# Shaping an antibody interface on a HicB antitoxin

The surface this antibody covers belongs to a bacterial HicB family antitoxin from a type II toxin-antitoxin system. It combines a helix bearing hydrophobic and charged side chains, a glycine-rich loop, short strands and an acidic loop.

Target sequence: MKESALYAKIVEWSEEDQCFVGSAPGLVYGGCHGLDEKEVFDKLCQIVDEIIQLYHQEGKSLPPPTAGRDLANSLQQIA

Starting antibody Fv: VH: QVQLQESGAGLVKPSETLSLTCGVAGGSLSNKNWSWIRQPPGKGLEWIGEIIQLIFTFYNPSLKSRVTISVDTSKSQFSLKLSSVTAADTAVYYCARAYIPPFRGSSFGYWGQGTLVTVSS VL: DIQMTQSPSILSASVGDRVTITCRASQSISNGLAWYQQKPGKAPTLVIYDASKLQSGVPSRFSGTESGTEFTLTISSLQPDDFATYYCQQAYKPPATFGQGTKLEIK

Binder residues are marked heavy or light, and all others are the target's. Numbering is sequential along each chain. All structures and outcomes here are computed predictions, plausible but unverified by experiment.

## Round 1

Heavy F56 rests against I51, L54, Y55, E58 and K60, while light D50 and K53 form salt bridges with target K43 and E39. Does a variant with heavy F56→L, light D50→E and light K53→Y outperform the start?

No, it is predicted to underperform. It has no reliable pose, so contacts cannot show which change is responsible.

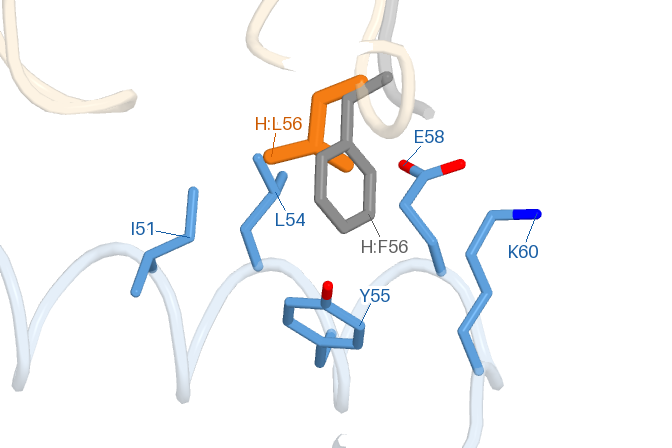
Heavy F56→L on the earlier pose, with the old side chain gray, the new orange, and target I51, L54, Y55, E58 and K60 blue. Dashes in these pictures mark polar contacts in a single prediction; the text counts only contacts that most of the models share.

## Round 2

Heavy F58 lies against L54, and heavy Y110 grazes E16 and D17. With heavy F58→Y and Y110→F, would the binder hold more firmly?

No, its predicted grip is about the same, and the start remains the working design. Heavy Y58 only brushes L54, and heavy F110 keeps its faint contacts, suggesting that neither hydroxyl matters much.

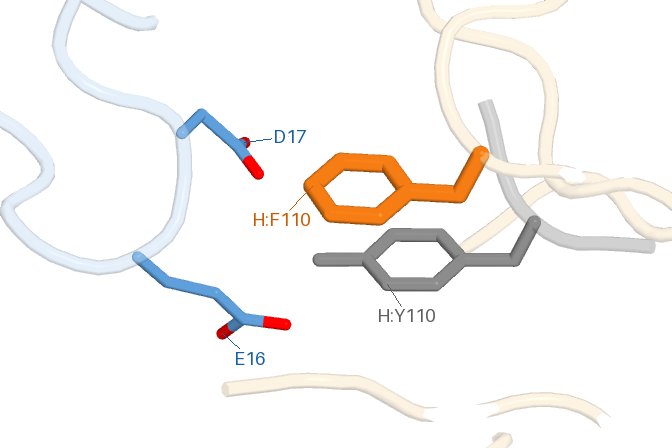
Heavy Y110→F beside target E16 and D17.

## Round 3

Heavy N31 contacts Y29, heavy P101 meets G31 and I47, and light Y49 leans on H33. Would you expect heavy N31→V, heavy P101→L and light Y49→L to destabilise the complex?

No, predicted stability stays about level, and the changes are not kept. The valine still meets Y29, while both leucines make looser contact, so close packing there may be dispensable.

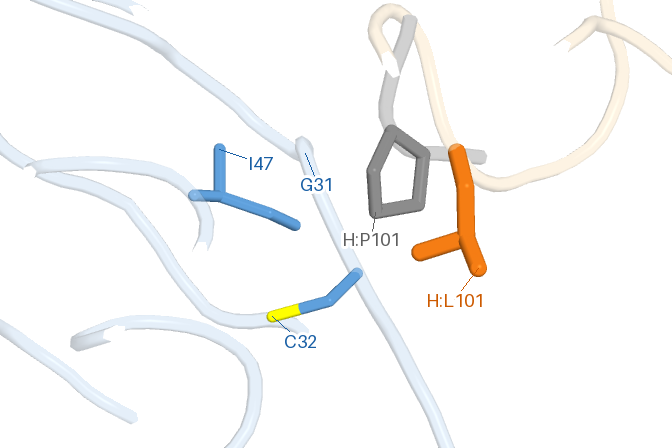
Heavy P101→L beside target G31, C32 and I47.

## Round 4

Heavy F56, in CDR-H2, spans the helix from I51 to E58 and reaches K60. Does heavy F56→I alone reduce binding?

Yes, predicted binding falls, and no dependable pose emerges. Isoleucine is also hydrophobic, so the ring's broad, flat shape probably matters.

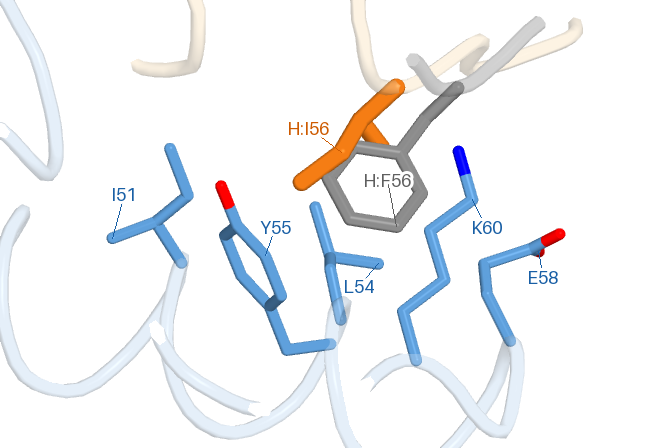
Heavy F56→I with target I51, L54, Y55, E58 and K60.

## Round 5

Heavy F56 covers the helix, light Y49 touches H33, and light K53 pairs with E39. Do heavy F56→G, light Y49→W and light K53→Y together beat the working design?

No, the variant is predicted to do worse, and its placement is uncertain. Losing the heavy F56 ring is a plausible cause, though the light changes may contribute.

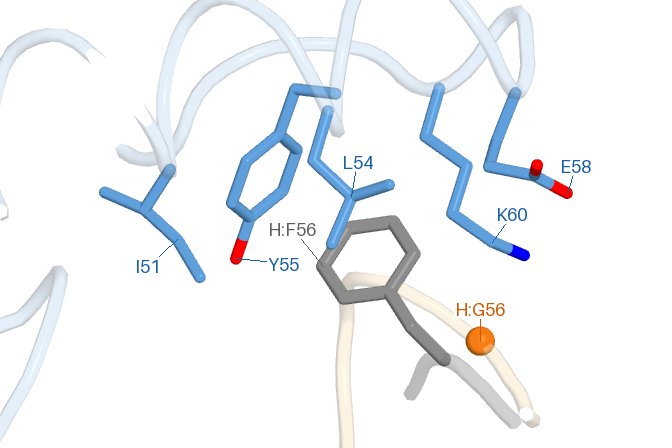
Heavy F56→G on the earlier pose, with target I51, L54, Y55, E58 and K60.

## Round 6

Heavy Y99, in CDR-H3, sits against D17, and light K53, in CDR-L2, pairs with E39. Would heavy Y99→R and light K53→R give a firmer hold?

Yes, a far firmer one is predicted, and this becomes the working design. Heavy R99 forms a salt bridge with D17, and light R53 hydrogen-bonds to the Q18 backbone. The pose shifts, trading some packing and adding a backbone hydrogen bond between heavy F103 and target G31. Positive charge probably suits the acidic loop, but neither change can be credited alone.

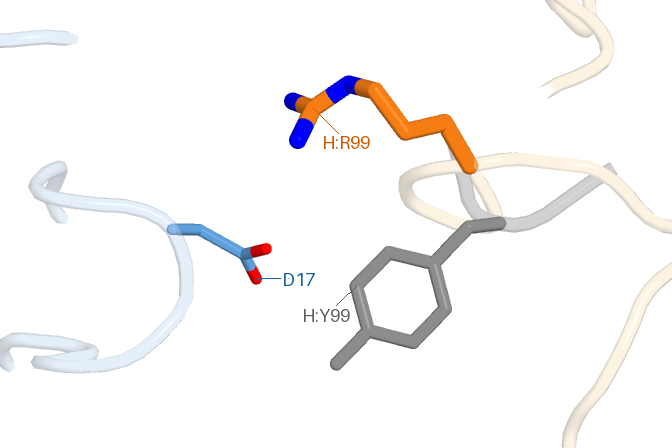
Heavy Y99→R beside target D17, with the earlier binder laid onto the variant's pose.

## Round 7

Heavy I55 skims L27, Y55 and K60, while light R53 bonds to the Q18 backbone. Should heavy I55→L and light R53→D destabilise the complex?

Yes, the modelled complex is far less stable. The leucine keeps the same faint contacts, but light D53 finds no steady partner. The D17 salt bridge disappears, as does some packing on L54 and H33. Negative charge near the acidic loop is the likelier culprit.

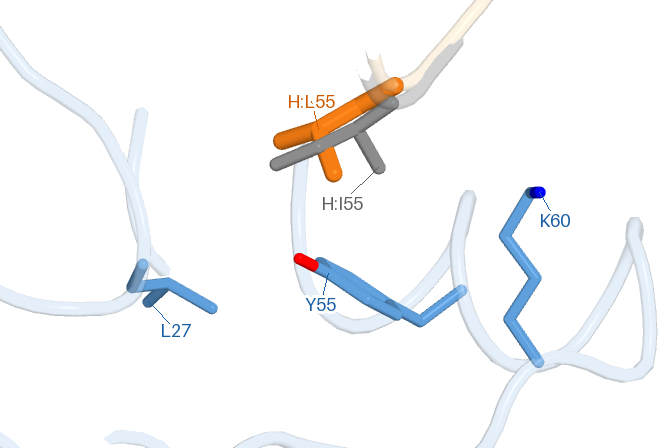
Heavy I55→L beside target L27, Y55 and K60.

## Round 8

Heavy F56 now covers L54, Y55, E58 and K60, and heavy R104 forms a salt bridge with E50. Do heavy F56→V and R104→K reduce binding?

Yes, predicted binding drops. Lysine preserves the bridge, but valine packs against L54 alone, which points to lost helix coverage.

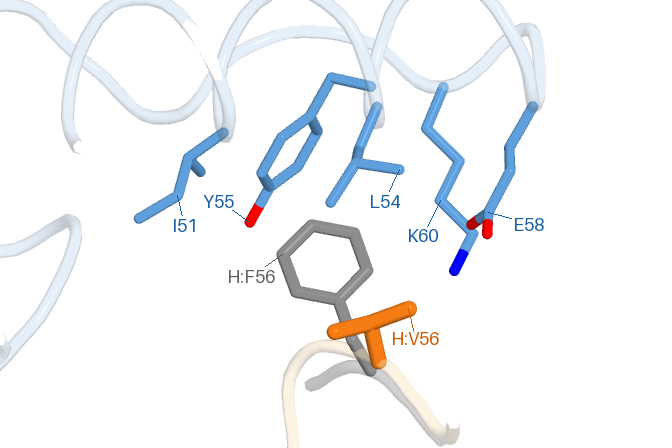
Heavy F56→V with target I51, L54, Y55, E58 and K60.

## Round 9

Heavy P101 and P102 brush the loop around target G30 and G31, and heavy R104 pairs with E50. Does combining heavy P101→Q, P102→H and R104→P outperform the working design?

No, predicted performance is on par, so nothing is carried forward. The glutamine makes only glancing contact, and heavy P104 has no steady partner. Heavy H102 packs against C32 and H33 and hydrogen-bonds to the latter, perhaps offsetting the lost salt bridge.

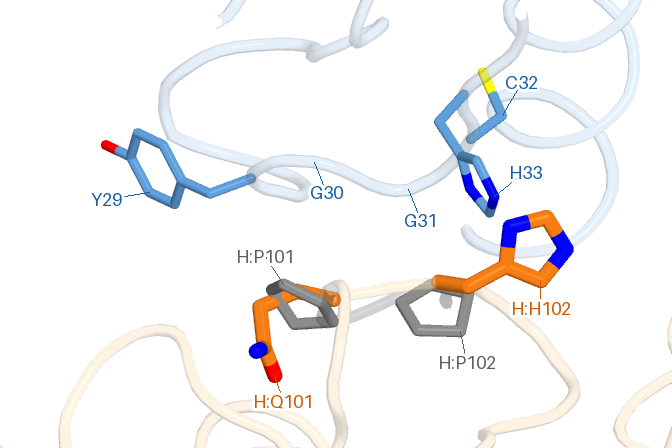
Heavy P102→H and P101→Q with target Y29, G30, G31, C32 and H33.

## Round 10

Heavy I55 skims L27, Y55 and K60, heavy R99 pairs with D17, and heavy P102 grazes G30 and G31. With heavy I55→L, R99→K and P102→S, would the binder hold more firmly?

Yes, it is predicted to, and the working design takes all three changes. The leucine's contacts are unchanged, and the lysine only brushes D17. Heavy S102 and Q53 gain hydrogen bonds to the target's G30 backbone. Replacing proline frees a backbone NH and may help the loops fit together, though that change is not isolated.

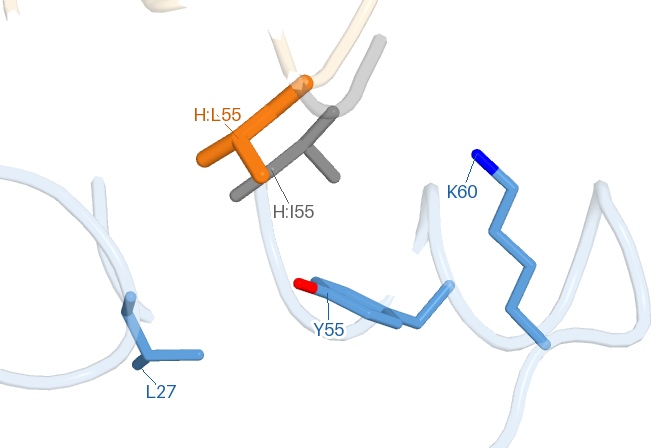
Heavy I55→L beside target L27, Y55 and K60.

## Round 11

Heavy F56 covers I51, L54, Y55 and E58, heavy R104 engages Q46, I47 and E50, and light Y49 grazes D17. Would you expect heavy F56→L, heavy R104→Y and light Y49→R to destabilise the complex?

Yes, predicted stability declines. Light R49 bonds to the D17 backbone, but light R53 stops doing so. The leucine packs only against L54, and the tyrosine replaces the E50 salt bridge with a hydrogen bond. Either heavy change could explain the decline.

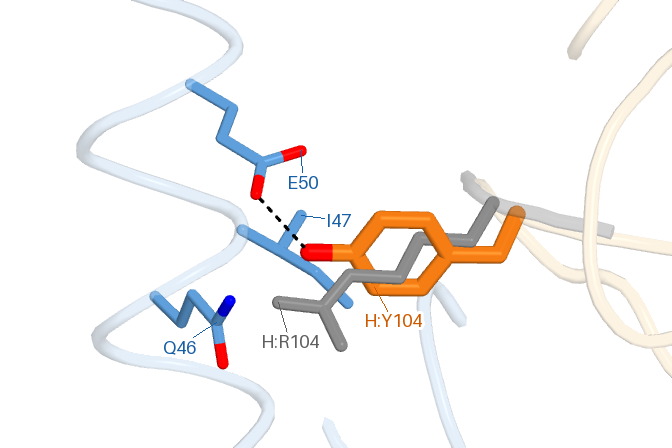
Heavy R104→Y beside target Q46, I47 and E50.

## Round 12

Heavy F103 bonds to the G31 backbone and nestles against G31, I47, I51 and L54. Does heavy F103→G reduce binding?

Yes, predicted binding falls sharply. The backbone bond survives, but the packing vanishes and the pose changes. The ring probably anchors CDR-H3 to the helix's hydrophobic face, and glycine may also loosen the loop.

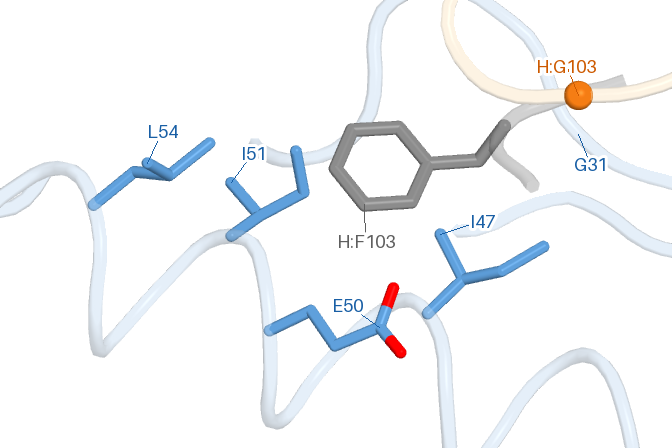
Heavy F103→G with target G31, I47, E50, I51 and L54.

## Round 13

Heavy R104 engages Q46, I47 and E50, and light R53 bonds to the backbone of D17 and Q18. Does a variant with heavy R104→T and light R53→A outperform the working design?

No, it is predicted to underperform. Threonine retains only the I47 packing, and alanine makes no lasting contact. Both seem too short to replace the arginines' polar interactions.

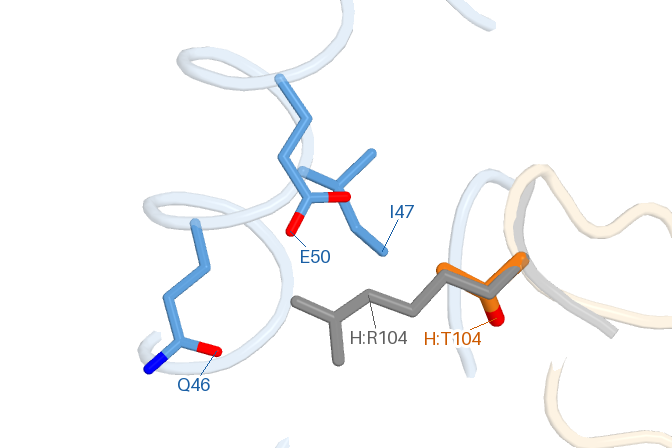
Heavy R104→T beside target Q46, I47 and E50.

## Round 14

Heavy I100 lies against D17 and H33, and heavy R104 reaches Q46, I47 and E50. Would heavy I100→R and R104→Y tighten the hold?

No, the predicted hold is far weaker. Heavy R100 hydrogen-bonds to H33 but loses the D17 packing, heavy Y104 bonds to E50 without a charge, and contacts with G30 slip away. The drop exceeds that of round 11, which shares the tyrosine, hinting that heavy position 100 prefers isoleucine.

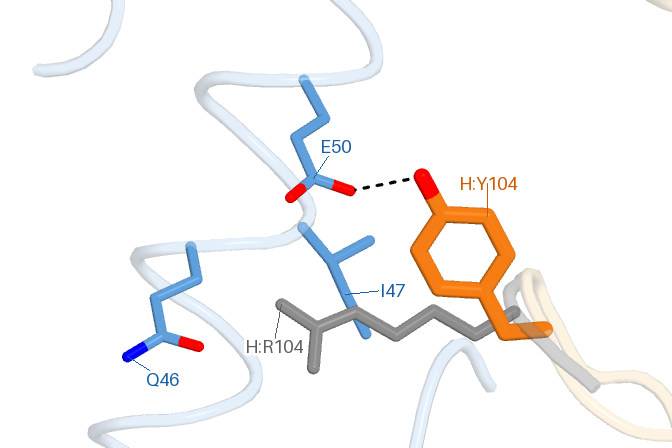
Heavy R104→Y beside target Q46, I47 and E50.

## Round 15

Heavy P101 rests on G30, and heavy R104 meets Q46, I47 and E50. Should heavy P101→G and R104→F destabilise the complex?

Yes, the modelled complex is less stable. Glycine only skims the stretch from G30 to H33, while phenylalanine packs against I47, E50 and L54. That packing apparently cannot make up for the lost polar bonds and a more flexible loop.

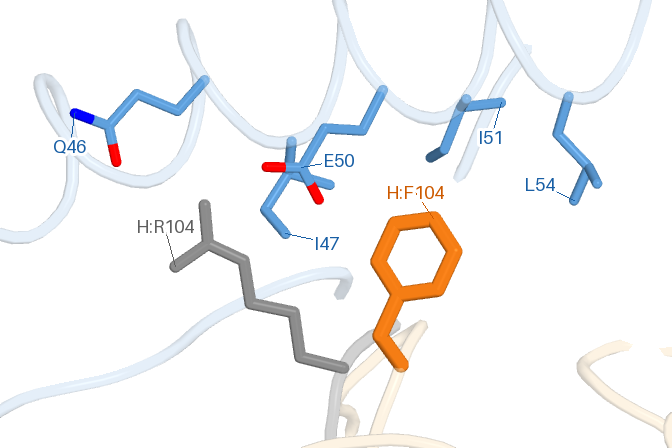
Heavy R104→F with target Q46, I47, E50, I51 and L54.

## Round 16

Light P94, in CDR-L3, has no lasting contact with the target. Does light P94→R reduce binding?

No, predicted binding increases, and the change joins the working design. The arginine has no steady partner either. Elsewhere, heavy Q53 gains packing on V28 and heavy L55 a backbone hydrogen bond to K60, while heavy S102 loses its bond to G30. These contacts do not clearly explain the gain.

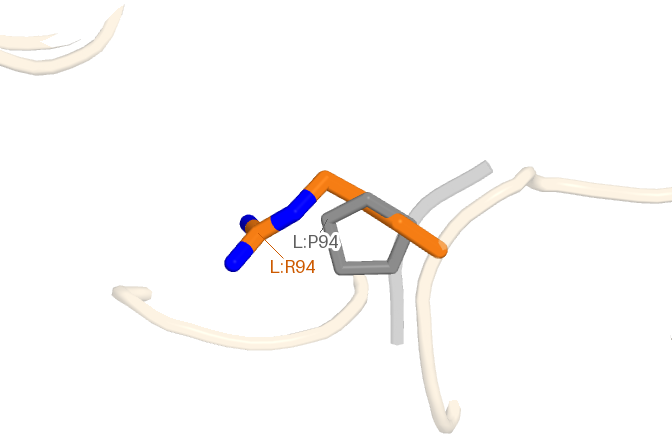
Light P94→R, with no target residue near enough to draw.

## Round 17

Heavy S102 now only grazes G30 and G31. Does the heavy S102→R variant outperform the working design?

No, it is predicted to bind less well. The arginine packs against H33, heavy P101 gains contact with Y29, and heavy Q53 loses its packing on V28. Histidine was tolerated here in round 9, so bulk alone is a doubtful explanation.

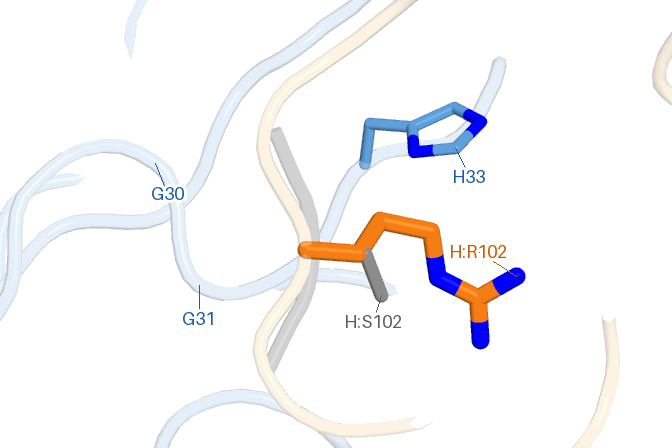
Heavy S102→R beside target G30, G31 and H33.

## What the target wants

The best design is that of round 16, predicted to bind far better than the start. It carries heavy I55→L, Y99→K and P102→S with light K53→R and P94→R.

Final sequence: VH: QVQLQESGAGLVKPSETLSLTCGVAGGSLSNKNWSWIRQPPGKGLEWIGEIIQLLFTFYNPSLKSRVTISVDTSKSQFSLKLSSVTAADTAVYYCARAKIPSFRGSSFGYWGQGTLVTVSS VL: DIQMTQSPSILSASVGDRVTITCRASQSISNGLAWYQQKPGKAPTLVIYDASRLQSGVPSRFSGTESGTEFTLTISSLQPDDFATYYCQQAYKRPATFGQGTKLEIK

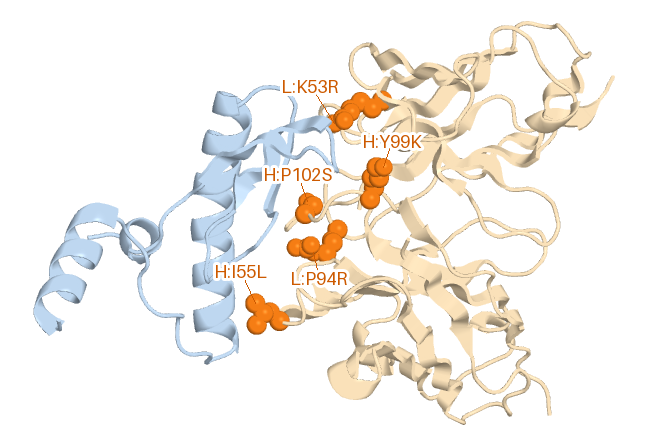
The final complex, with the target pale blue, the binder pale orange and side chains that differ from the start as orange spheres.

The predictions favor phenylalanine at heavy 56 and 103, covering the helix around target I47, I51, L54 and Y55. Single changes support both. Evidence from combined changes favors isoleucine at heavy 100 against D17 and H33, arginine at light 53 for the backbone of D17 and Q18, and a basic residue at heavy 99. Arginine at heavy 104 suits Q46 and E50, although one reworked loop does about as well without it. Serine is preferred to arginine at heavy 102, and arginine at light 94 helps for unclear reasons.

The predictions argue against shrinking either anchoring ring, placing negative charge near the acidic loop, or trading the E50 salt bridge for aromatic packing.